The target is a DUF1330 domain-containing protein from Alphaproteobacteria. Its site is a mostly helical surface bordered by a loop and a strand, and the binder is an antibody Fv.

Target sequence: MAAYLIVQSTISDEAQNQKYRDAVVPLIARFGGKFIVRGAAVEALEGRHDGRRMVIFEFPSMDAIHAFWKSPEYVPVKKTREGAATLDVWAVAGVQ

Starting design: VH: QVQLVQSGAEVKKPGSSVKVSCKASGYTFSKHAMHWVRQAPGQGLEWMGIIRAIKDLTYYNQRFKGRVTITADESTSTAYMELSSLRSEDTAVYYCARESFLLLSLDYWGQGTLVTVSS VL: DIVMTQTPLSLSVTPGQPASISCRSSQSLDLGDGYTFLHWYLQKPGQSPQLLIYKVSNRASGVPDRFSGSGSGTDFTLKISRVEAEDVGVYYCMQILRFTGTFGQGTKLEIK

Backbone model:
């Protein structure tokens, strides 16, 4: 049952945030995650959106997302984005 | 300056165990997972297992069916691989190899430890 | 487990001639967004393996530009444009996704 990690971010230090991306993507891969939306602009067809780009990773399960998020390897990786980006991160179960 | 130095060659009898050490230097030990790989005489490389750096979590090649135990001592920057219930086909050179976190590759290798299993 | 299959298993080459080694994985190694974690190692006679090419096409430090890697998905190729005597050894493709690893069977390169 696939699950989705949805990310929207505001980046204040692009160079430092690139270090975060370079580290987090291989880690996501280790838990079975892969890009399905990679920083795309959001087109609002109805309602409003705040203009932030959207990233979506597909994982094999919600458990896989939780394993990634709670992994000890993510602790130092997450710290690399402090002061460089503000993220909203959501985990959503897909259909069975 | 990254170095992985392994313990010396061993001769073992069938049914016994061997424990190979791998002393790391030149980097922060807790930032890199360690892998173990073996090579029987005239054969290819066979992946044995990994110990993750931060939480001492392990994954093993199922072909070894619980005969392999990989551990680490962060205070001495040393990884260990123990292979139990030795058989003659376990005669091989055993390598430790450091994982690059960003590349998911094995960037530095130990010199190898020959383990000979003979009756 | 991801199975890695190399062809050929043995290759005899006249110095100065090209060489090509194929590696196929049982599952895609692509993560999306250009991330593909397939690596090549060279084990010279009497030595430990050493990283040769990482992430399909990037040469490790000190590797001559006559070595090149290509491929995507499940199919990858290592090429040597002009084989030299120092290139003798066994070449392995390798992956360690999902905290586990597999090597191809190895391709022994010899000078004819």
């Amino acid at each position: 049952m696939a699950a989705y990690l949805i990310v929207q971010s505001t980046i204040s230090d692009e160079a430092q945030n690139q270090k975060y991306r370079d580290a987090v993507v291989p880690l996501i891969a280790r838990f079975g995650g892969k890009f399905i939306v990679r920083g795309a602009a959001v087109e609002a067809l109805e309602g409003r959106h705040d203009g932030r780009r959207m990233v979506i990773f597909e994982f094999p399960s919600m458990d896989a997302i939780h394993a990634f998020w709670k992994s000890p390897e993510y602790v130092p990786v997450k710290k690399t984005r402090e002061g460089a980006a503000t993220l909203d991160v959501w985990a959503v179960a897909g259909v069975q | 300056q990254v170095q992985l130095v392994q313990s010396g060659a061993e001769v073992k009898k069938p049914g016994s165990s061997v424990k190979v050490s791998c002393k790391a230097s030149g980097y922060t030990f807790s930032k890199h997972a360690m892998h173990w790989v073996r090579q029987a005489p005239g054969q290819g490389l066979e992946w044995m297992g990994i110990i993750r750096a931060i939480k001492d979590l392990t994954y093993y090649n199922q072909r070894f069916k619980g005969r392999v135990t990989i551990t680490a001592d962060e205070s001495t920057s040393t990884a260990y691989m123990e292979l139990s219930s030795l058989r003659s086909e376990d005669t091989a050179v055993y390598y430790c190899a450091r994982e690059s976190f960003l590349l998911l590759s094995l960037d530095y290798w130990g010199q190898g430890t020959l383990v000979t299993v003979s009756s | 487990d991801i199975v890695m299959t190399q062809t050929p298993l043995s290759l005899s080459v006249t110095p100065g001639q090209p060489a090509s080694i194929s590696c196929r994985s049982s599952q895609s190694l692509d993560l999306g967004d250009g991330y593909t974690f397939l690596h090549w190692y060279l084990q010279k006679p009497g030595q430990s393996p050493q990283l040769l090419i990482y992430k399909v096409s990037n040469r490790a430090s000190g590797v001559p530009d006559r070595f090149s890697g290509s491929g995507s998905g499940t199919d990858f190729t290592l090429k040597i444009s002009r084989v030299e005597a120092e290139d003798v050894g066994v070449y392995y493709c390798m992956q360690i996704l999902r905290f586990t690893g597999t090597f191809g069977q190895g391709t022994k390169l010899e000078i004819k």

The site joins the target helix carrying A23, P26 and R30, the strand residues K34, F35 and R38, and a second helix carrying P72 and E73. Binder residues are marked HC (heavy chain) or LC (light chain) and numbered sequentially along each chain. All structures here are computed, so read every effect on binding as a prediction, not a measurement.

## Round 1

Can F to V at HC position 101, with D to S at LC position 33, be regarded as beneficial for engaging the target?

Prediction: No, the pair is detrimental relative to the parent, the best design so far. HC F101 lies against target A23, L27, E73 and V77, whereas the smaller valine makes no lasting contact. LC S33 still touches target F35 and R38 but, being neutral, loses the salt bridge to R38. Either loss could matter.

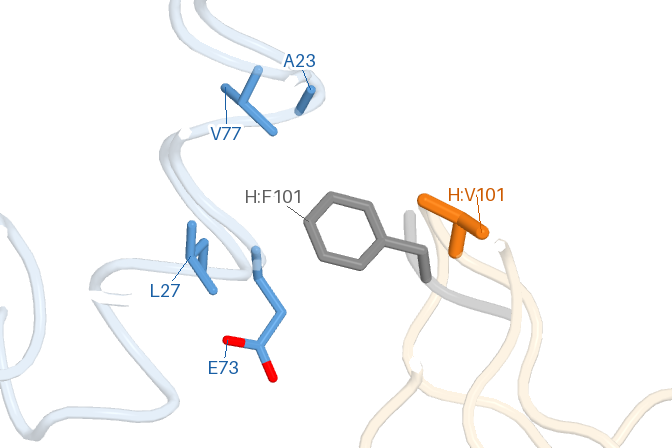
F to V at HC position 101 near target A23, L27, E73 and V77, with the old side chain gray, the new orange and the target blue. These views use one predicted model apiece and draw its polar contacts as dashes; only those that persist from model to model count as bonds in the text.

## Round 2

Does F to V at HC position 101, with R to E at LC position 98 and F to K at LC position 99, hurt or help binding?

Prediction: It hurts greatly, and no reliable complex emerges. In the parent, LC R98 and F99 cover target R30 and F31. Reversing one charge and replacing a ring with lysine may spoil that cover, on top of losing the HC ring.

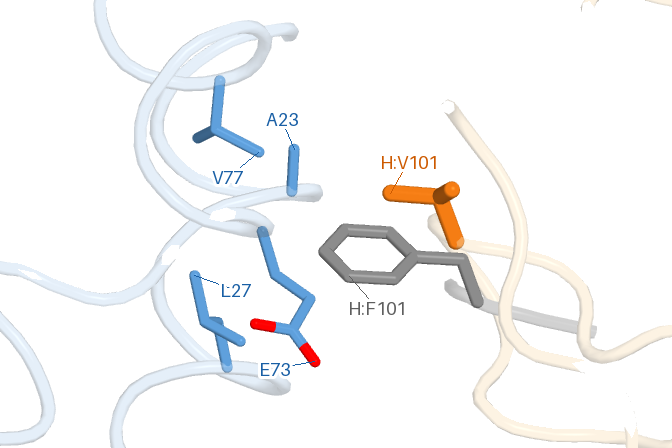
F to V at HC position 101, with target A23, L27, E73 and V77.

## Round 3

How does the binder compare with its parent after Y to Q at LC position 35 and F to Y at LC position 99?

Prediction: It probably underperforms by far, and its placement is uncertain. Glutamine removes the ring resting on target V25 and F35, while tyrosine adds a hydroxyl to the ring beside target R30 and F31. Their effects cannot be separated.

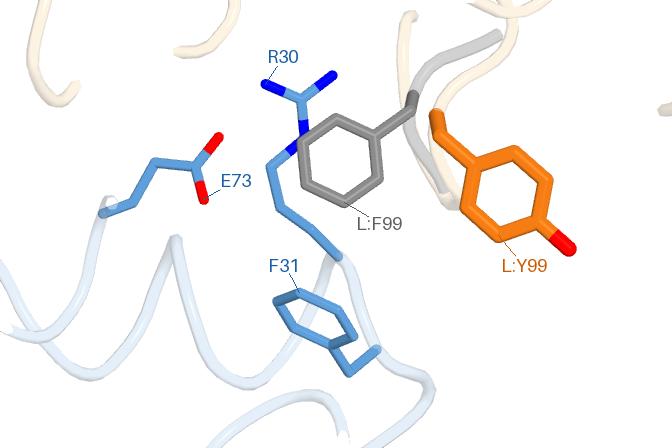
F to Y at LC position 99, overlaid on the parent's pose beside target R30, F31 and E73.

## Round 4

Are L to V at LC position 31 and Y to N at LC position 35 beneficial?

Prediction: Yes, and both carry forward. LC V31 keeps the contact with target A29 and the backbone hydrogen bond with F35, but leaves K34. LC N35 gives up the tyrosine's packing. Elsewhere, LC L97 gains a backbone hydrogen bond to target R30, and LC D33 trades its salt bridge with target R38 for a backbone hydrogen bond. The loops may settle better, though the direct contacts do not explain the gain.

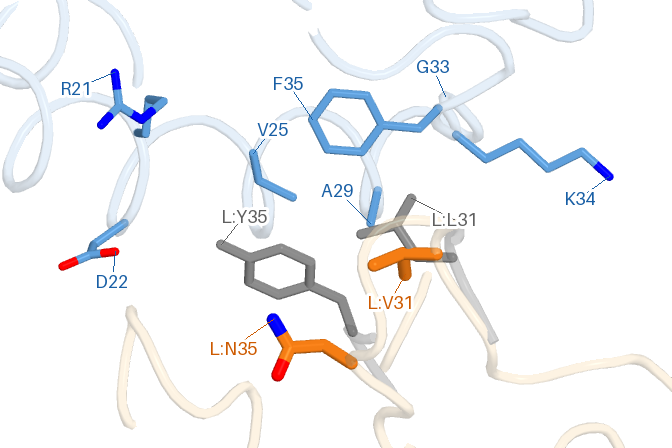
L to V at LC position 31 and Y to N at LC position 35, near target V25, A29, K34 and F35.

## Round 5

Do three LC mutations, G to D at position 32, L to N at position 97 and F to T at position 99, hurt or help?

Prediction: They hurt badly, leaving no dependable binding mode. LC L97 and F99 supply nonpolar surface against target A29, R30 and F31, which the polar replacements plausibly cannot match. Losing glycine may also constrain its loop.

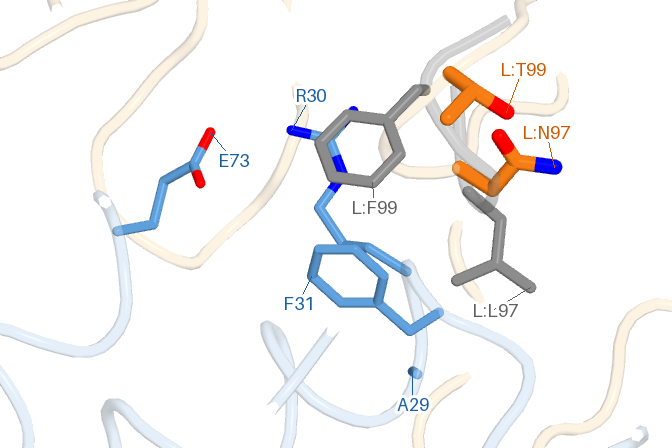
F to T at LC position 99 and L to N at LC position 97, overlaid beside target A29, R30 and F31.

## Round 6

How does the binder fare with R to K at HC position 52 and L to F at HC position 102?

Prediction: It probably falls far below the parent, with no convincing fit. Lysine keeps the charge of HC R52 but may miss the geometry of its salt bridge to target E73. Phenylalanine may crowd target A23, where the leucine sits.

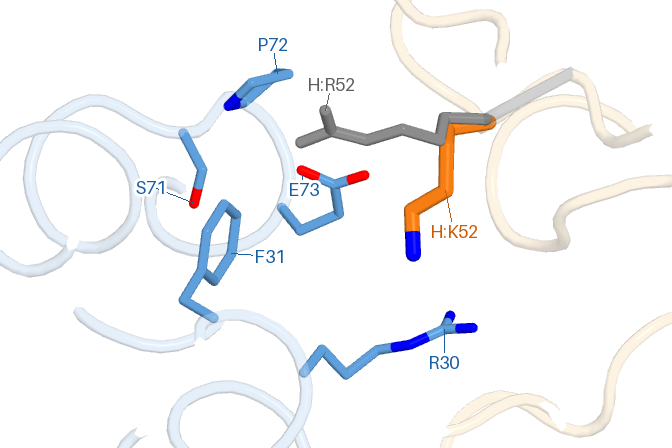
R to K at HC position 52, overlaid near target P72 and E73.

## Round 7

Is it beneficial to combine E to D at HC position 99, F to L at HC position 101 and F to W at LC position 99?

Prediction: No, it is about neutral, and the parent stays. HC D99 preserves the salt bridge to target R30, and HC L101 touches target L27 and R30. LC W99 spreads across target L27, R30, F31 and E73 and hydrogen-bonds to the R30 backbone. However, LC I96 and L97 lose their backbone hydrogen bonds to that arginine, so gains and losses may cancel.

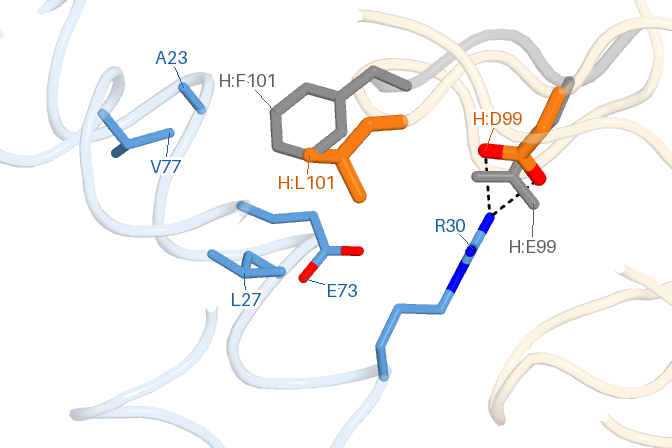
F to L at HC position 101 and E to D at HC position 99, near target L27, R30 and E73.

## Round 8

Do R to F at HC position 52 and I to H at LC position 96 hurt or help?

Prediction: They hurt severely, and the complex is unresolved. Phenylalanine cannot form the salt bridge to target E73. LC I96 binds target R30 through its backbone, so any effect of histidine may be indirect.

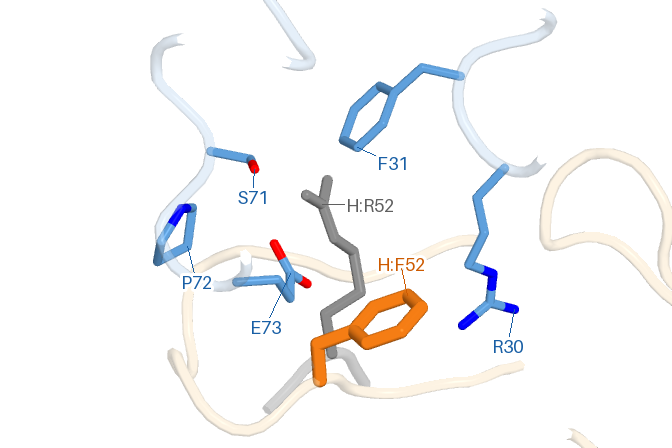
R to F at HC position 52, overlaid near target P72 and E73.

## Round 9

How do E to W at HC position 99, L to Q at LC position 97 and F to Y at LC position 99 affect the binder?

Prediction: It probably trails the parent by a wide margin, without a trustworthy orientation. All three original residues contact target R30. Replacing its acidic partner with bulky, neutral tryptophan is one plausible cause.

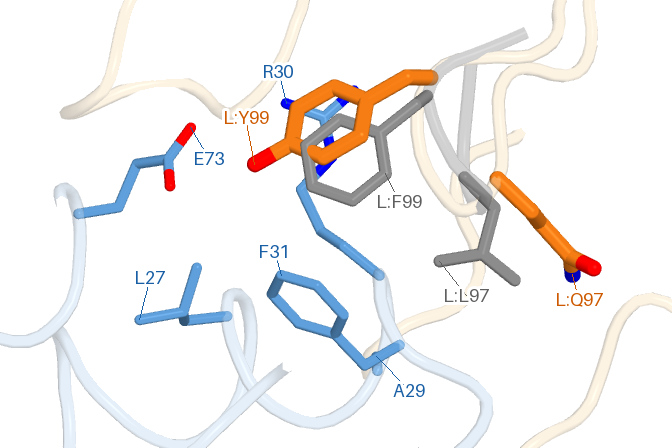
F to Y at LC position 99 and L to Q at LC position 97, overlaid beside target A29, R30 and F31.

## Round 10

Does binding benefit from F to V at HC position 101, L to V at HC position 102 and G to L at LC position 32?

Prediction: No, it suffers greatly, and the docking is uncertain. Both HC mutations shorten side chains that reach target A23. LC G32 only grazes target F35 and R38, but its loop may not accommodate leucine.

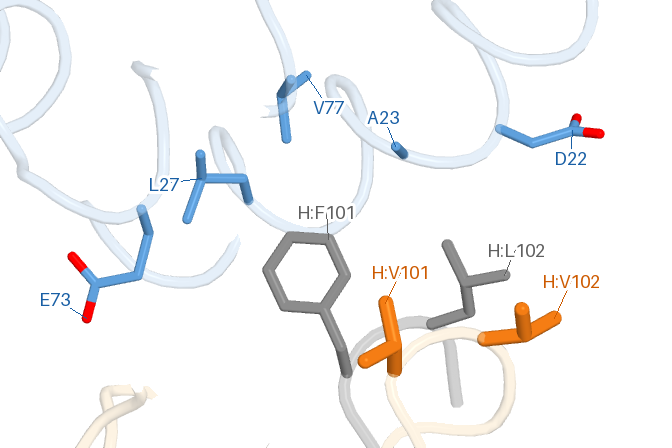
F to V at HC position 101 and L to V at HC position 102, near target A23, L27 and E73.

## Round 11

Do I to G at HC position 50, E to D at HC position 99 and F to Y at LC position 99 hurt or help?

Prediction: They hurt sharply, with no credible complex. HC D99 keeps its salt bridge in round 7, so suspicion leans toward the others. HC I50 only brushes target R30 but may support its neighbors. LC Y99 appears in three large setbacks, though never alone.

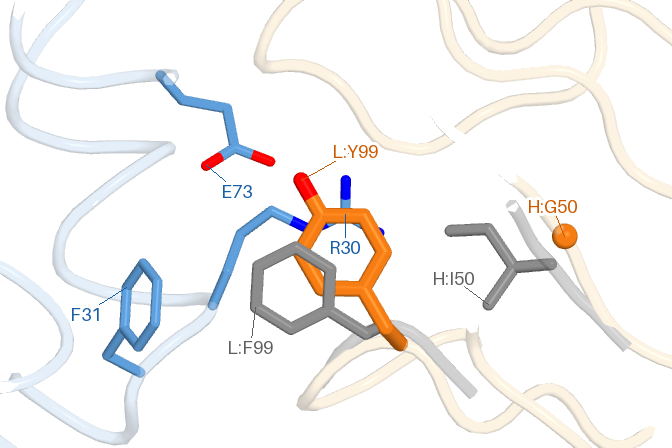
F to Y at LC position 99 and I to G at HC position 50, overlaid beside target R30, F31 and E73.

## Round 12

How does the binder compare after S to N at HC position 30, D to G at HC position 56 and N to Y at LC position 35?

Prediction: It probably outperforms the parent, and all three carry forward. The restored LC Y35 again rests on target V25 and F35, nonpolar partners suited to a ring. LC D33 regains its salt bridge to target R38, LC V31 reaches target K34, and LC R98 hydrogen-bonds to the target R30 backbone. Neither HC position makes steady contact before or after, though either could help indirectly.

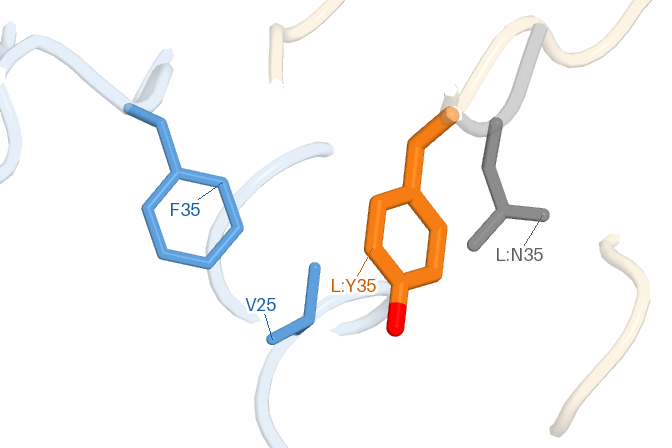
N to Y at LC position 35, with target V25 and F35.

## Round 13

Can A to I at HC position 53, V to L at LC position 31 and I to L at LC position 96 be considered beneficial?

Prediction: No, they are strongly detrimental, and the binder cannot be placed reliably. LC L31 fits in the starting design, making it a weaker suspect. HC I53 may crowd the region near target E73, or LC L96 may shift the backbone that binds target R30.

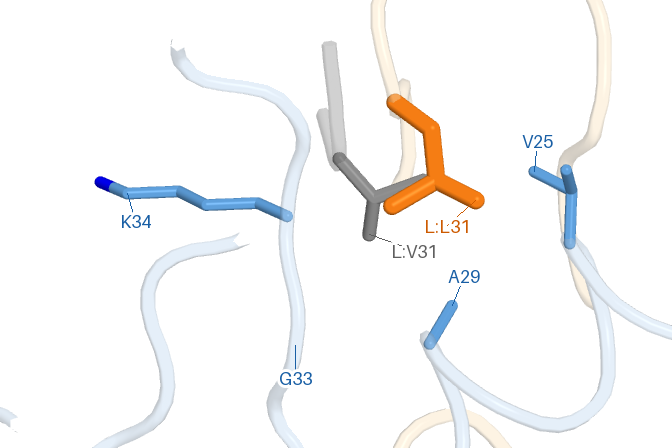
V to L at LC position 31, with target V25, A29, G33 and K34.

## Round 14

Do R to G at HC position 52, I to Q at LC position 96 and R to E at LC position 98 hurt or help?

Prediction: They hurt greatly, leaving the arrangement in doubt. Glycine removes the salt-bridge partner of target E73, and both LC mutations alter residues bonded to target R30. An acid near that arginine sounds attractive, but LC R98 donates a hydrogen bond to its backbone, which a glutamate side chain cannot do.

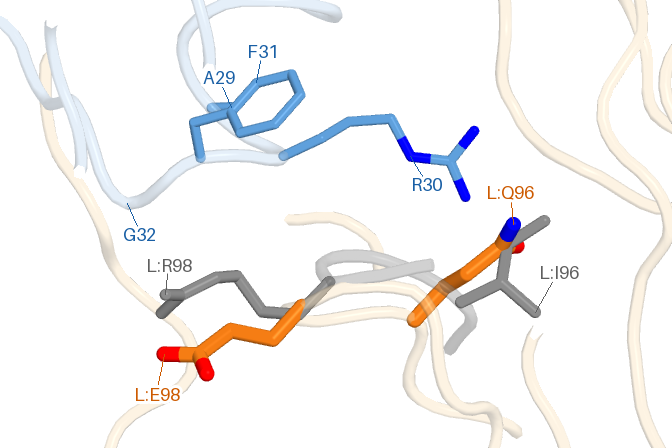
R to E at LC position 98 and I to Q at LC position 96, overlaid beside target A29 through G32.

## Round 15

How does the binder fare with L to N at HC position 57, L to I at HC position 102 and L to D at LC position 97?

Prediction: It probably does far worse than the parent, with no settled binding mode. The leucines respectively skim target P72, meet A23 and rest on A29. Placing a charge against nonpolar A29 may be especially costly.

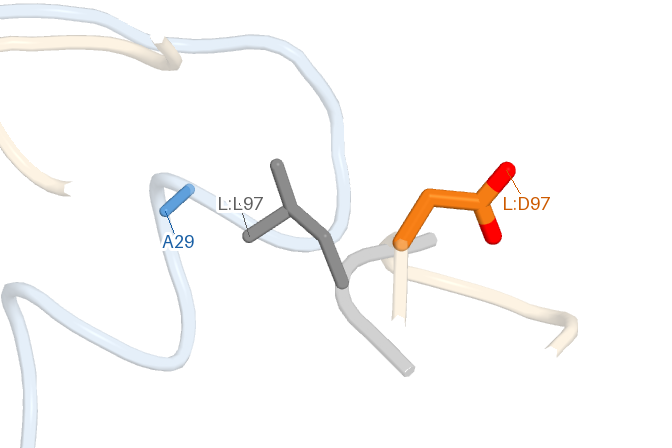
L to D at LC position 97, overlaid beside target A29.

## Round 16

Are S to N at HC position 100 and S to T at HC position 105 beneficial?

Prediction: Yes, and both are kept. Neither position steadily touches the target before or after, and HC F101 loses its contacts with target A23, L27 and E73. The contacts do not explain this gain; a change in loop shape is one possibility.

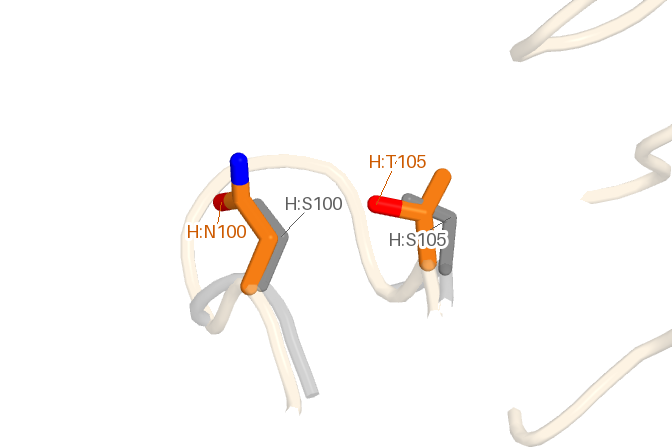
S to N at HC position 100 and S to T at HC position 105, with no target residue close enough to draw.

## The resulting design

The round 16 design is the best overall, predicted to be far better than the start, with a confidently modeled interface. It carries HC N30, G56, N100 and T105 and LC V31.

Final sequence: VH: QVQLVQSGAEVKKPGSSVKVSCKASGYTFNKHAMHWVRQAPGQGLEWMGIIRAIKGLTYYNQRFKGRVTITADESTSTAYMELSSLRSEDTAVYYCARENFLLLTLDYWGQGTLVTVSS VL: DIVMTQTPLSLSVTPGQPASISCRSSQSLDVGDGYTFLHWYLQKPGQSPQLLIYKVSNRASGVPDRFSGSGSGTDFTLKISRVEAEDVGVYYCMQILRFTGTFGQGTKLEIK

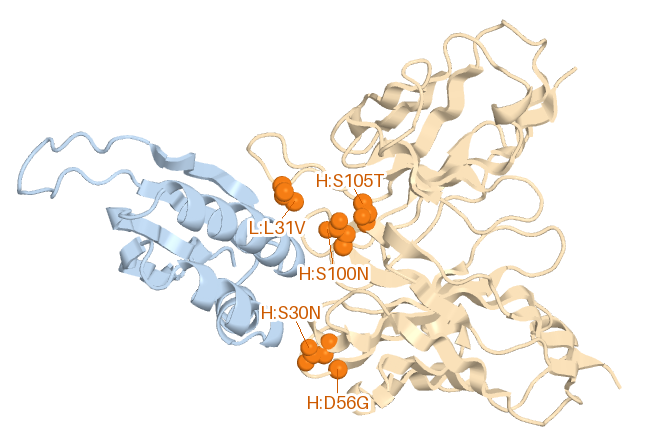
The final complex, with the target pale blue, the binder pale orange and side chains that differ from the start as orange spheres.

The predictions favor a binder that surrounds target R30 with an acid at HC 99, nonpolar side chains at HC 104 and LC 97, arginine at LC 98, and backbone hydrogen bonds from LC 96 and 97. LC 99 suits phenylalanine, with tryptophan tolerated in one combination. On the flanks, HC R52 pairs with target E73 and LC D33 with target R38. An aliphatic residue at LC 31 bonds backbone to backbone with target F35, while LC Y35, LC F37 and HC L102 cover target V25, P26 and A23.

Because the mutations come in groups, individual effects remain inferences. Still, the predictions disfavor combinations that replace HC R52, shrink HC F101 to valine, make LC 97 polar, or put tyrosine, lysine or threonine at LC 99. They favor preserving the charge pairs and nonpolar cover while making modest changes at nearby loop positions.